# Reading a minibinder interface on a VapC45 PIN-like domain

The target was a VapC45 PIN-like domain-containing protein from Sphingobacteriales: MEILFDRNHPKSLVEAIRLIQNLDLAEEHTVSFYDTSTNDSDLHNPVLLRLDRHRKGIEPATEILFESGFRVVAIKFPKQEPDFFDLSLVVMGMWPKILELLREKQTPFIYKCNGLLGRLIKVKE

The starting design was a helical minibinder of 69 residues: MSEEVRRLKRELKEKQRELMKKLRRELGSEEKARKEYYFHGGIDFAVAMKSNNPKILRRAIRVVKSYLQ

Here is the predicted structure of the unmutated complex.
């Protein structure tokens, strides 16, 4: 299973998660960025973590990912300039709940994550 | 790749350029415009541009157009 971050996430955060993942029993997951060089047909059951600043709901463009067959978690961070530390706390703190969701649901979806102590909220399935 | 897909990708690229022009005008800075553009749909439009499915390409064009309004 490929867990892919959008490029709006700090590179250092994604690398830290990748290293922690490699130390865990969940080594069956790969963690990287989605970019223009990614061959979508080579992906096995991918999930995209998309940084989302849209205040209400989710960015309309996220529908493209769902229609393309991705499972999507929209990380809600409604700041113009996300603080690296605050964003890292949200992503890392929510990581166990995100992994649980990925174990439970294998078909395309959109969920949103509203913060460190929040819940994953279904937007579309 | 079909002719319809080529036309849709060309239209999508044109609409993305229009969106960047709008954002530059509104925000007054190339850096701010690029940042805003990538938050609106940078990865999502990259996924669409790799698609050969006209439905996905038409969806992406509609989304970019909604940001132009």
């Amino acid at each position: 299973m490929e867990i892919l971050f959008d490029r709006n996430h700090p590179k250092s955060l994604v690398e830290a998660i990748r290293l922690i993942q490699n130390l865990d029993l969940a080594e069956e997951h790969t963690v990287s960025f989605y970019d223009t060089s990614t061959n979508d047909s080579d992906l096995h059951n991918p999930v995209l973590l998309r940084l989302d600043r849209h205040r209400k709901g989710i960015e309309p463009a996220t529908e493209i990912l769902f229609e393309s067959g991705f499972r999507v978690v929209a990380i809600k961070f409604p700041k113009q300039e996300p603080d690296f530390f605050d964003l890292s706390l949200v992503v890392m703190g929510m990581w166990p709940k995100i992994l649980e969701l990925l174990r439970e649901k294998q078909t395309p979806f959109i969920y949103k994550c509203n913060g460190l102590l929040g819940r994953l909220i279904k937007v579309k399935e | 790749m079909s002719e319809e897909v080529r036309r849709l990708k060309r239209e999508l690229k044109e609409k993305q350029r229009e969106l960047m022009k709008k954002l530059r005008r509104e925000l007054g800075s190339e850096e701010k415009a690029r940042k805003e553009y990538y938050f609106h749909g940078g990865i999502d439009f990259a996924v669409a541009m790799k698609s050969n499915n006209p439905k996905i390409l038409r969806r992406a064009i509609r989304v970019v157009k909604s940001y132009l309004q």

The binder's helix 2 lay against the target's N8, R50, L51 and R53. Helix 3 ran from the target's D6, Y34 and T36 to a nonpolar patch formed by A61, I64, L65 and F70. Helix 4 covered the target helix that carries I64 and E67, and reached E59 just before it.

Every structure and binding effect described here came from a predictive model, and none was measured. Each trial made one mutation in the running best, which at first was the starting design.

## Helices 3 and 4 over the nonpolar patch

Trial 1, I56E in helix 4, was predicted to destabilize the complex severely. The isoleucine had rested against the target's E67 and S68, and with glutamate there the binder could not be placed reliably. A likely reason is that the mutation removed nonpolar packing while putting a negative charge beside E67.

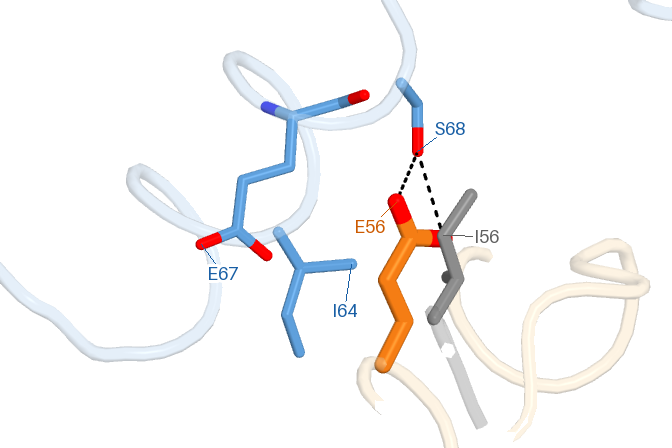
I56E beside the target's I64, E67 and S68, with the old side chain in gray, the new one in orange and target residues in blue. Only one of the repeated predictions is pictured each time, with dashes for its possible hydrogen bonds; the text counts only contacts that most of the models share.

In trial 2, I43F in helix 3 left computed binding about level. Isoleucine had touched the target's D6 and Y34, whereas the ring lay against D6, R7 and T36. Elsewhere, the binder's A46 and K50 picked up the target's T36 and D40, respectively, and its K35 lost a salt bridge to E81. The larger residue seems to have been accommodated without net benefit, and isoleucine stayed.

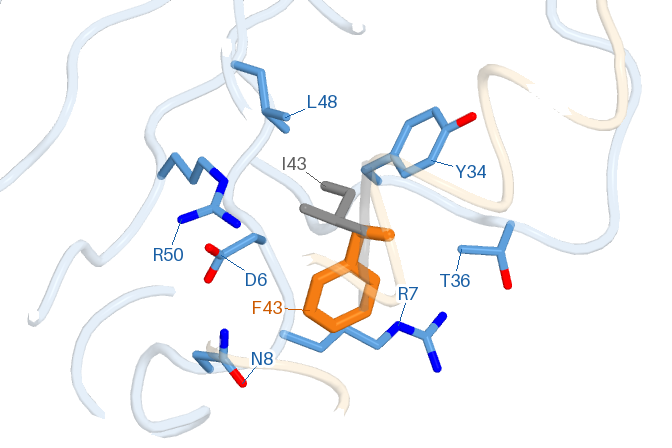
I43F among target residues including D6, R7, Y34 and T36.

With A48L in trial 3, the modelled interface deteriorated sharply. This helix 3 alanine had only grazed the target's I64, and the leucine variant gave no dependable binding geometry. The contacts do not reveal why, though leucine may have been too bulky for the available space.

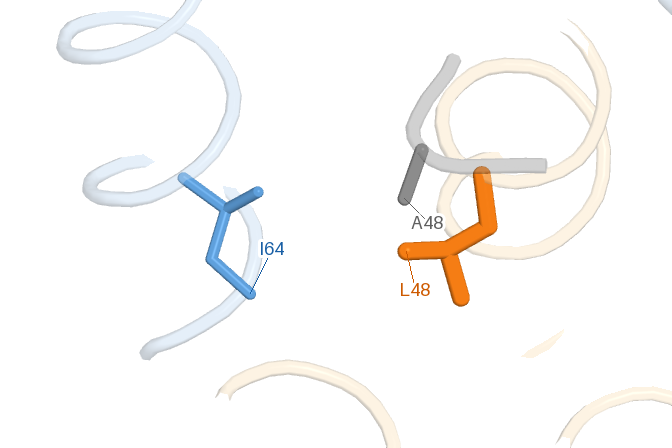
A48L near the target's I64.

Trial 4 shortened its neighbor with V47A, which the calculation strongly disfavored. Valine had nestled against the target's Y34, L65 and F70, and with alanine the binder's placement became uncertain. Removing two methyl groups probably left this hydrophobic spot underfilled.

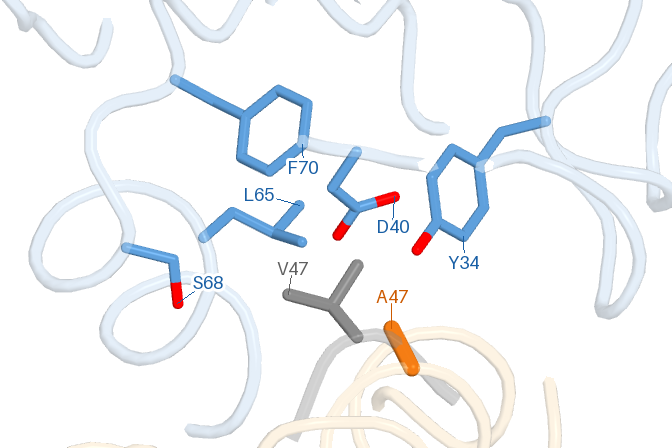
V47A, overlaid on the earlier design's pose, with the target's Y34, L65 and F70.

Trial 5 returned to helix 4 with I56T, and computed binding went down. Where isoleucine had packed against the target's E67 and S68, threonine only brushed them and I64. Threonine is branched like isoleucine but smaller and more polar. Together with the larger loss from glutamate, this suggests that the position needs nonpolar bulk.

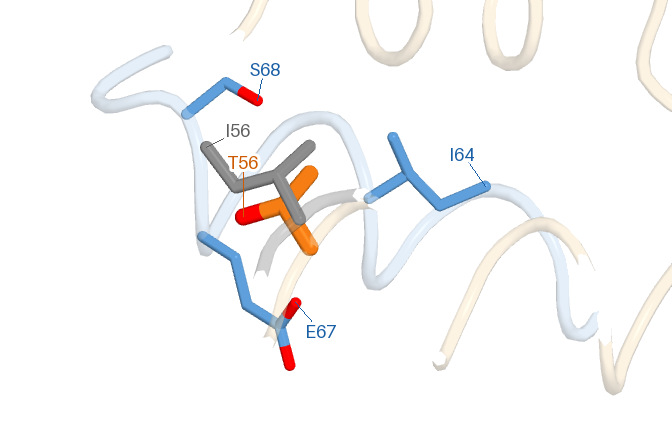
I56T alongside the target's I64, E67 and S68.

V47I, in trial 6, made little difference to the modelled interface. Isoleucine met the same target residues as valine: Y34, L65 and F70. The patch apparently had room for an extra carbon, but valine already covered it adequately and was retained.

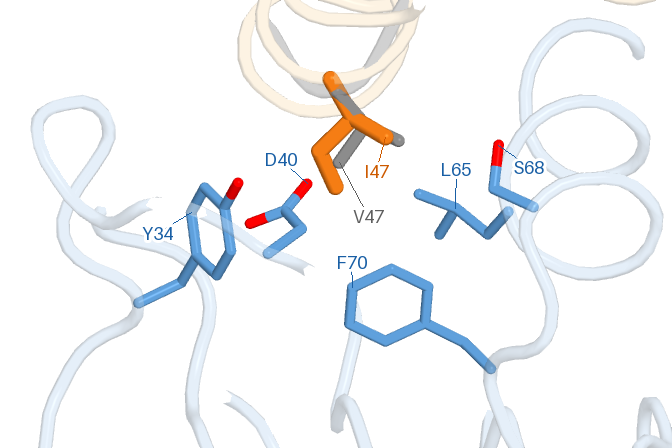
V47I facing the target's Y34, L65 and F70.

## Charged residues around the patch

In trial 7, D44N in helix 3 was predicted to destabilize the complex greatly. Aspartate had formed a salt bridge with the target's R50 while lying against R50, A61, I64 and L65. Asparagine kept only A61 and L65. Because the two side chains are nearly the same size and shape, the missing negative charge is the likeliest explanation.

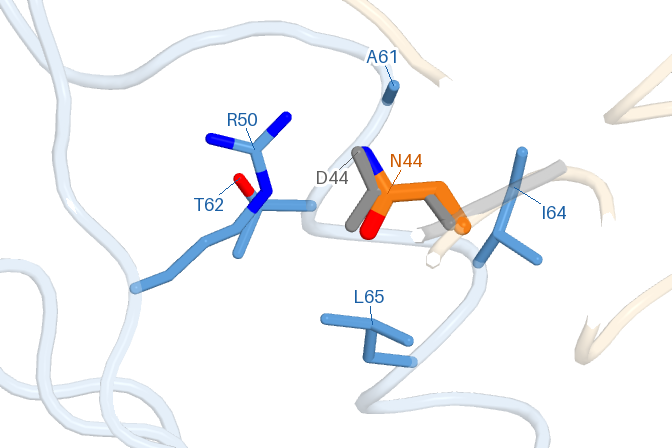
D44N with the target's R50, A61, I64 and L65.

Trial 8 introduced Y67K in helix 4, and the modelled interface improved. Tyrosine had made a hydrogen bond to the target's E59, and lysine turned that contact into a salt bridge. A flexible, positive side chain suits an acidic loop residue, and this may have outweighed the loss of backbone hydrogen bonds from the binder's Y38 and F39 to the target's N8 and R50. The variant became the running best.

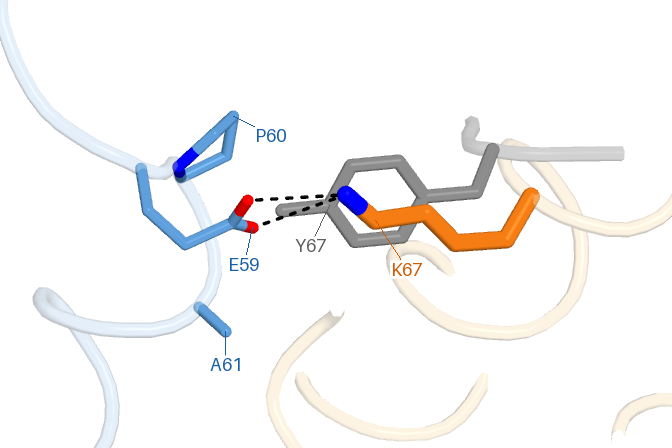
Y67K near the target's E59, P60 and A61.

R59I, also in helix 4, left computed binding essentially unchanged in trial 9. Arginine had lain across the target's E63, I64 and E67 and paired with the charge of E67. Isoleucine still touched E63 and E67, while the binder's K55 took over the salt bridge, which may have cushioned the change. The binder's D44 also lost its packing against the target's R50. The mutation was not kept.

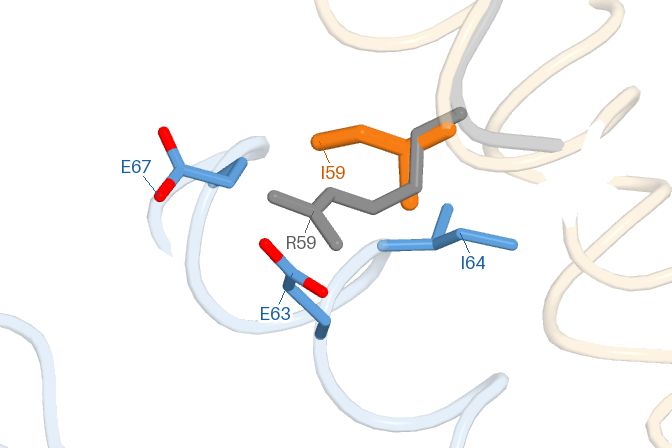
R59I against the target's E63, I64 and E67.

At the same position, trial 10's R59F was heavily disfavored by the calculation. No reliable complex emerged to compare with the arginine's contacts. Losing the charge cannot be the whole explanation, since isoleucine had been tolerated. A broad, rigid ring may have fitted poorly against the target helix.

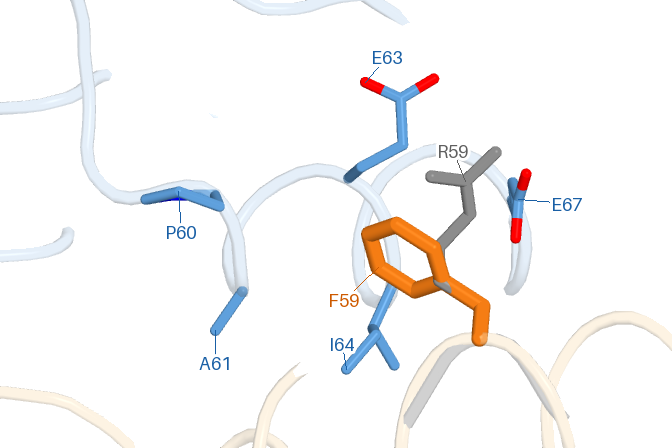
R59F, overlaid on the earlier design's pose, with target residues including E63, I64 and E67.

## Helix 3's polar contacts and the outlying helix 1

Trial 11 made I43E, which was predicted to stabilize the complex. In the running best, isoleucine had touched just the target's Y34. Glutamate kept that contact, added packing against D6 and R7, and formed both a salt bridge with R7 and a hydrogen bond to its backbone. These gains apparently outweighed having the negative D6 close by.

Elsewhere, the binder's Y38 recovered its backbone hydrogen bond to the target's N8 and its K50 met the target's D40, although its D44 lost packing against R50. The running best now carried Y67K+I43E.

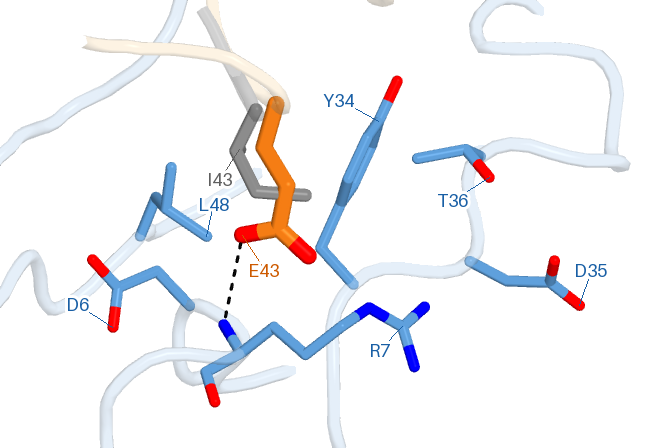
I43E with the target's D6, R7, Y34 and T36.

With D44R in trial 12, computed binding dropped steeply. Aspartate had paired with the target's R50 and touched A61, I64 and L65, but the arginine variant had no trustworthy docked position. It would have brought a long, positive side chain up to another arginine. Like the asparagine result, this points to a need for negative charge here.

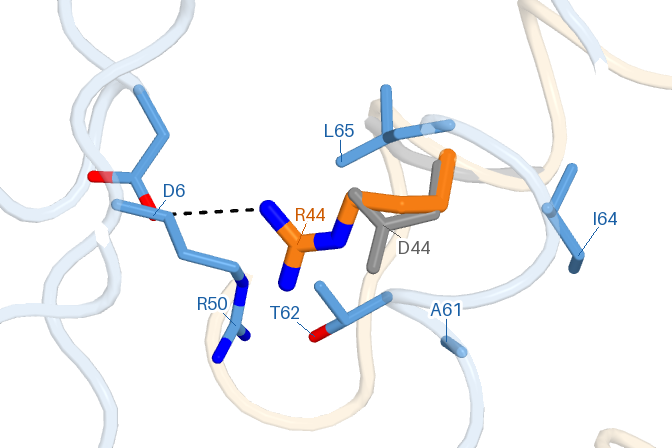
D44R near the target's R50, A61, I64 and L65.

Trial 13 moved to helix 1 with E14R, and the calculation was largely indifferent. Neither side chain made lasting contact with the target, which is probably why even a charge reversal mattered so little. Glutamate remained in place.

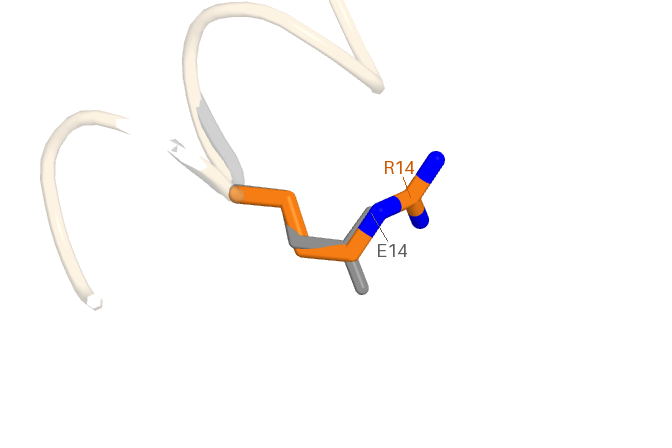
E14R, with no target residue close enough to be drawn.

Trial 14 repeated V47A, this time on the Y67K+I43E background, and the modelled interface again deteriorated badly. With valine's packing against the target's Y34, L65 and F70 taken away, the binder could not be positioned with confidence. The added charge pairs evidently did not substitute for this nonpolar contact.

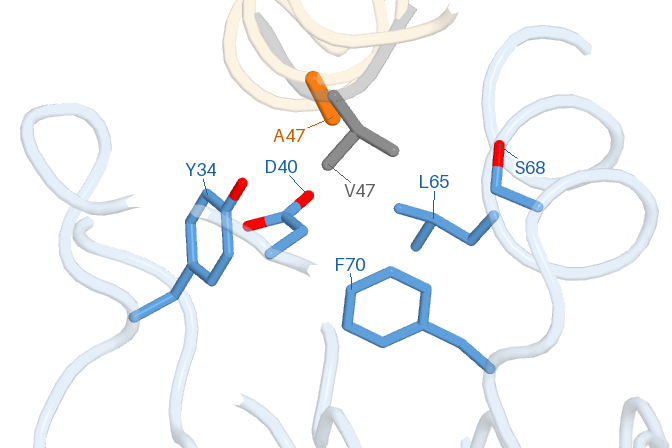
V47A, overlaid on the earlier design's pose, beside the target's Y34, L65 and F70.

In trial 15, E43K was predicted to be strongly destabilizing. Lysine lost all of glutamate's interactions with the target's D6 and R7 and only skimmed Y34. The binder's Y38, A46 and K50 also lost contacts with the target's N8, T36 and D40, respectively.

A lysine might have been expected to pair with D6, but no such pair formed. With isoleucine and phenylalanine comparable, glutamate ahead and lysine far behind, the position appears to respond mainly to the target's positive R7.

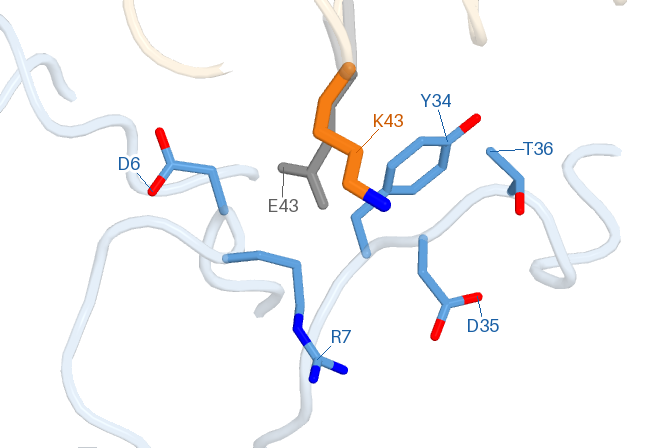
E43K with the target's D6, R7 and Y34.

Computed binding went up with D44E in trial 16. Glutamate preserved the salt bridge to the target's R50 and the contacts with A61, I64 and L65, and it also packed against R50 itself. Its extra methylene probably gave it better reach while keeping the charge that asparagine and arginine lacked. The binder's F39 regained its backbone hydrogen bond to R50, though its F45 lost contact with A61. The mutation joined the running best.

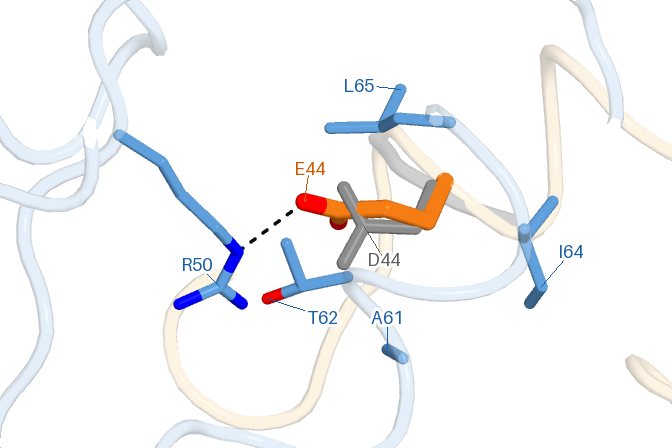
D44E among the target's R50, A61, I64 and L65.

Trial 17, A46Q in helix 3, was neither clearly favored nor disfavored by the calculation. Both side chains rested on the target's T36, and the longer glutamine found no new partner. The binder's E43, V47 and K50 lost packing against the target's D6, F70 and D40, respectively, without an evident net cost. Alanine was kept.

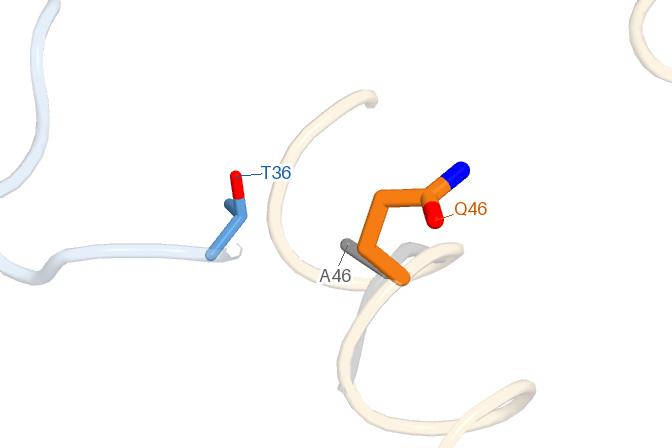
A46Q next to the target's T36.

## What this target wants from a binder

The best design overall carried I43E+D44E+Y67K. Its interface was confidently modelled, and its computed binding was far better than that of the starting design.

Its sequence was: MSEEVRRLKRELKEKQRELMKKLRRELGSEEKARKEYYFHGGEEFAVAMKSNNPKILRRAIRVVKSKLQ

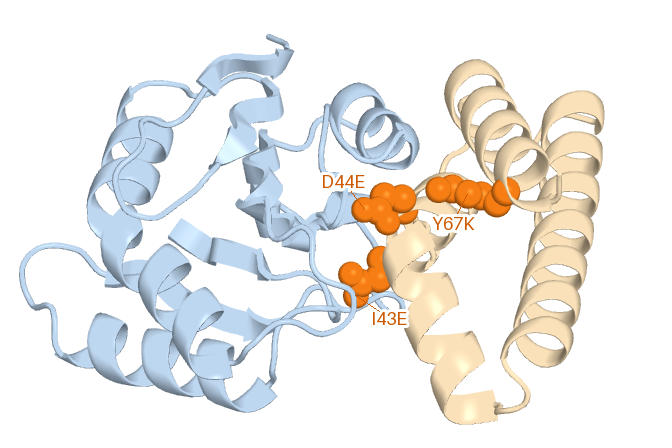
The final complex, with the target in pale blue, the binder in pale orange and the side chains that differ from the start as orange spheres.

The predictions favor a nonpolar center bordered by well-matched charges. Binder position 47 needs valine or isoleucine against the target's Y34 and F70, and position 56 did best with isoleucine against E67 and S68. Glutamate is preferred at binder position 43, beside the target's R7, and at 44, where it pairs with R50. Lysine at binder position 67 complements the target's E59.

The binder's F39, packed against the target's N8, L51 and R53, and its K50, hydrogen-bonded to Y34 and the adjoining loop, also contributed to the final modelled interface, but neither was mutated. Binder positions 14, 46 and 59 tolerated arginine, glutamine and isoleucine, respectively, without predicted gain.

The calculations argue against shrinking binder position 47 to alanine, making 56 polar or acidic, removing the negative charge at 44, or placing a positive charge at 43 or 44. They also discourage leucine at 48 and phenylalanine at 59, where nonpolar character alone did not make a good fit.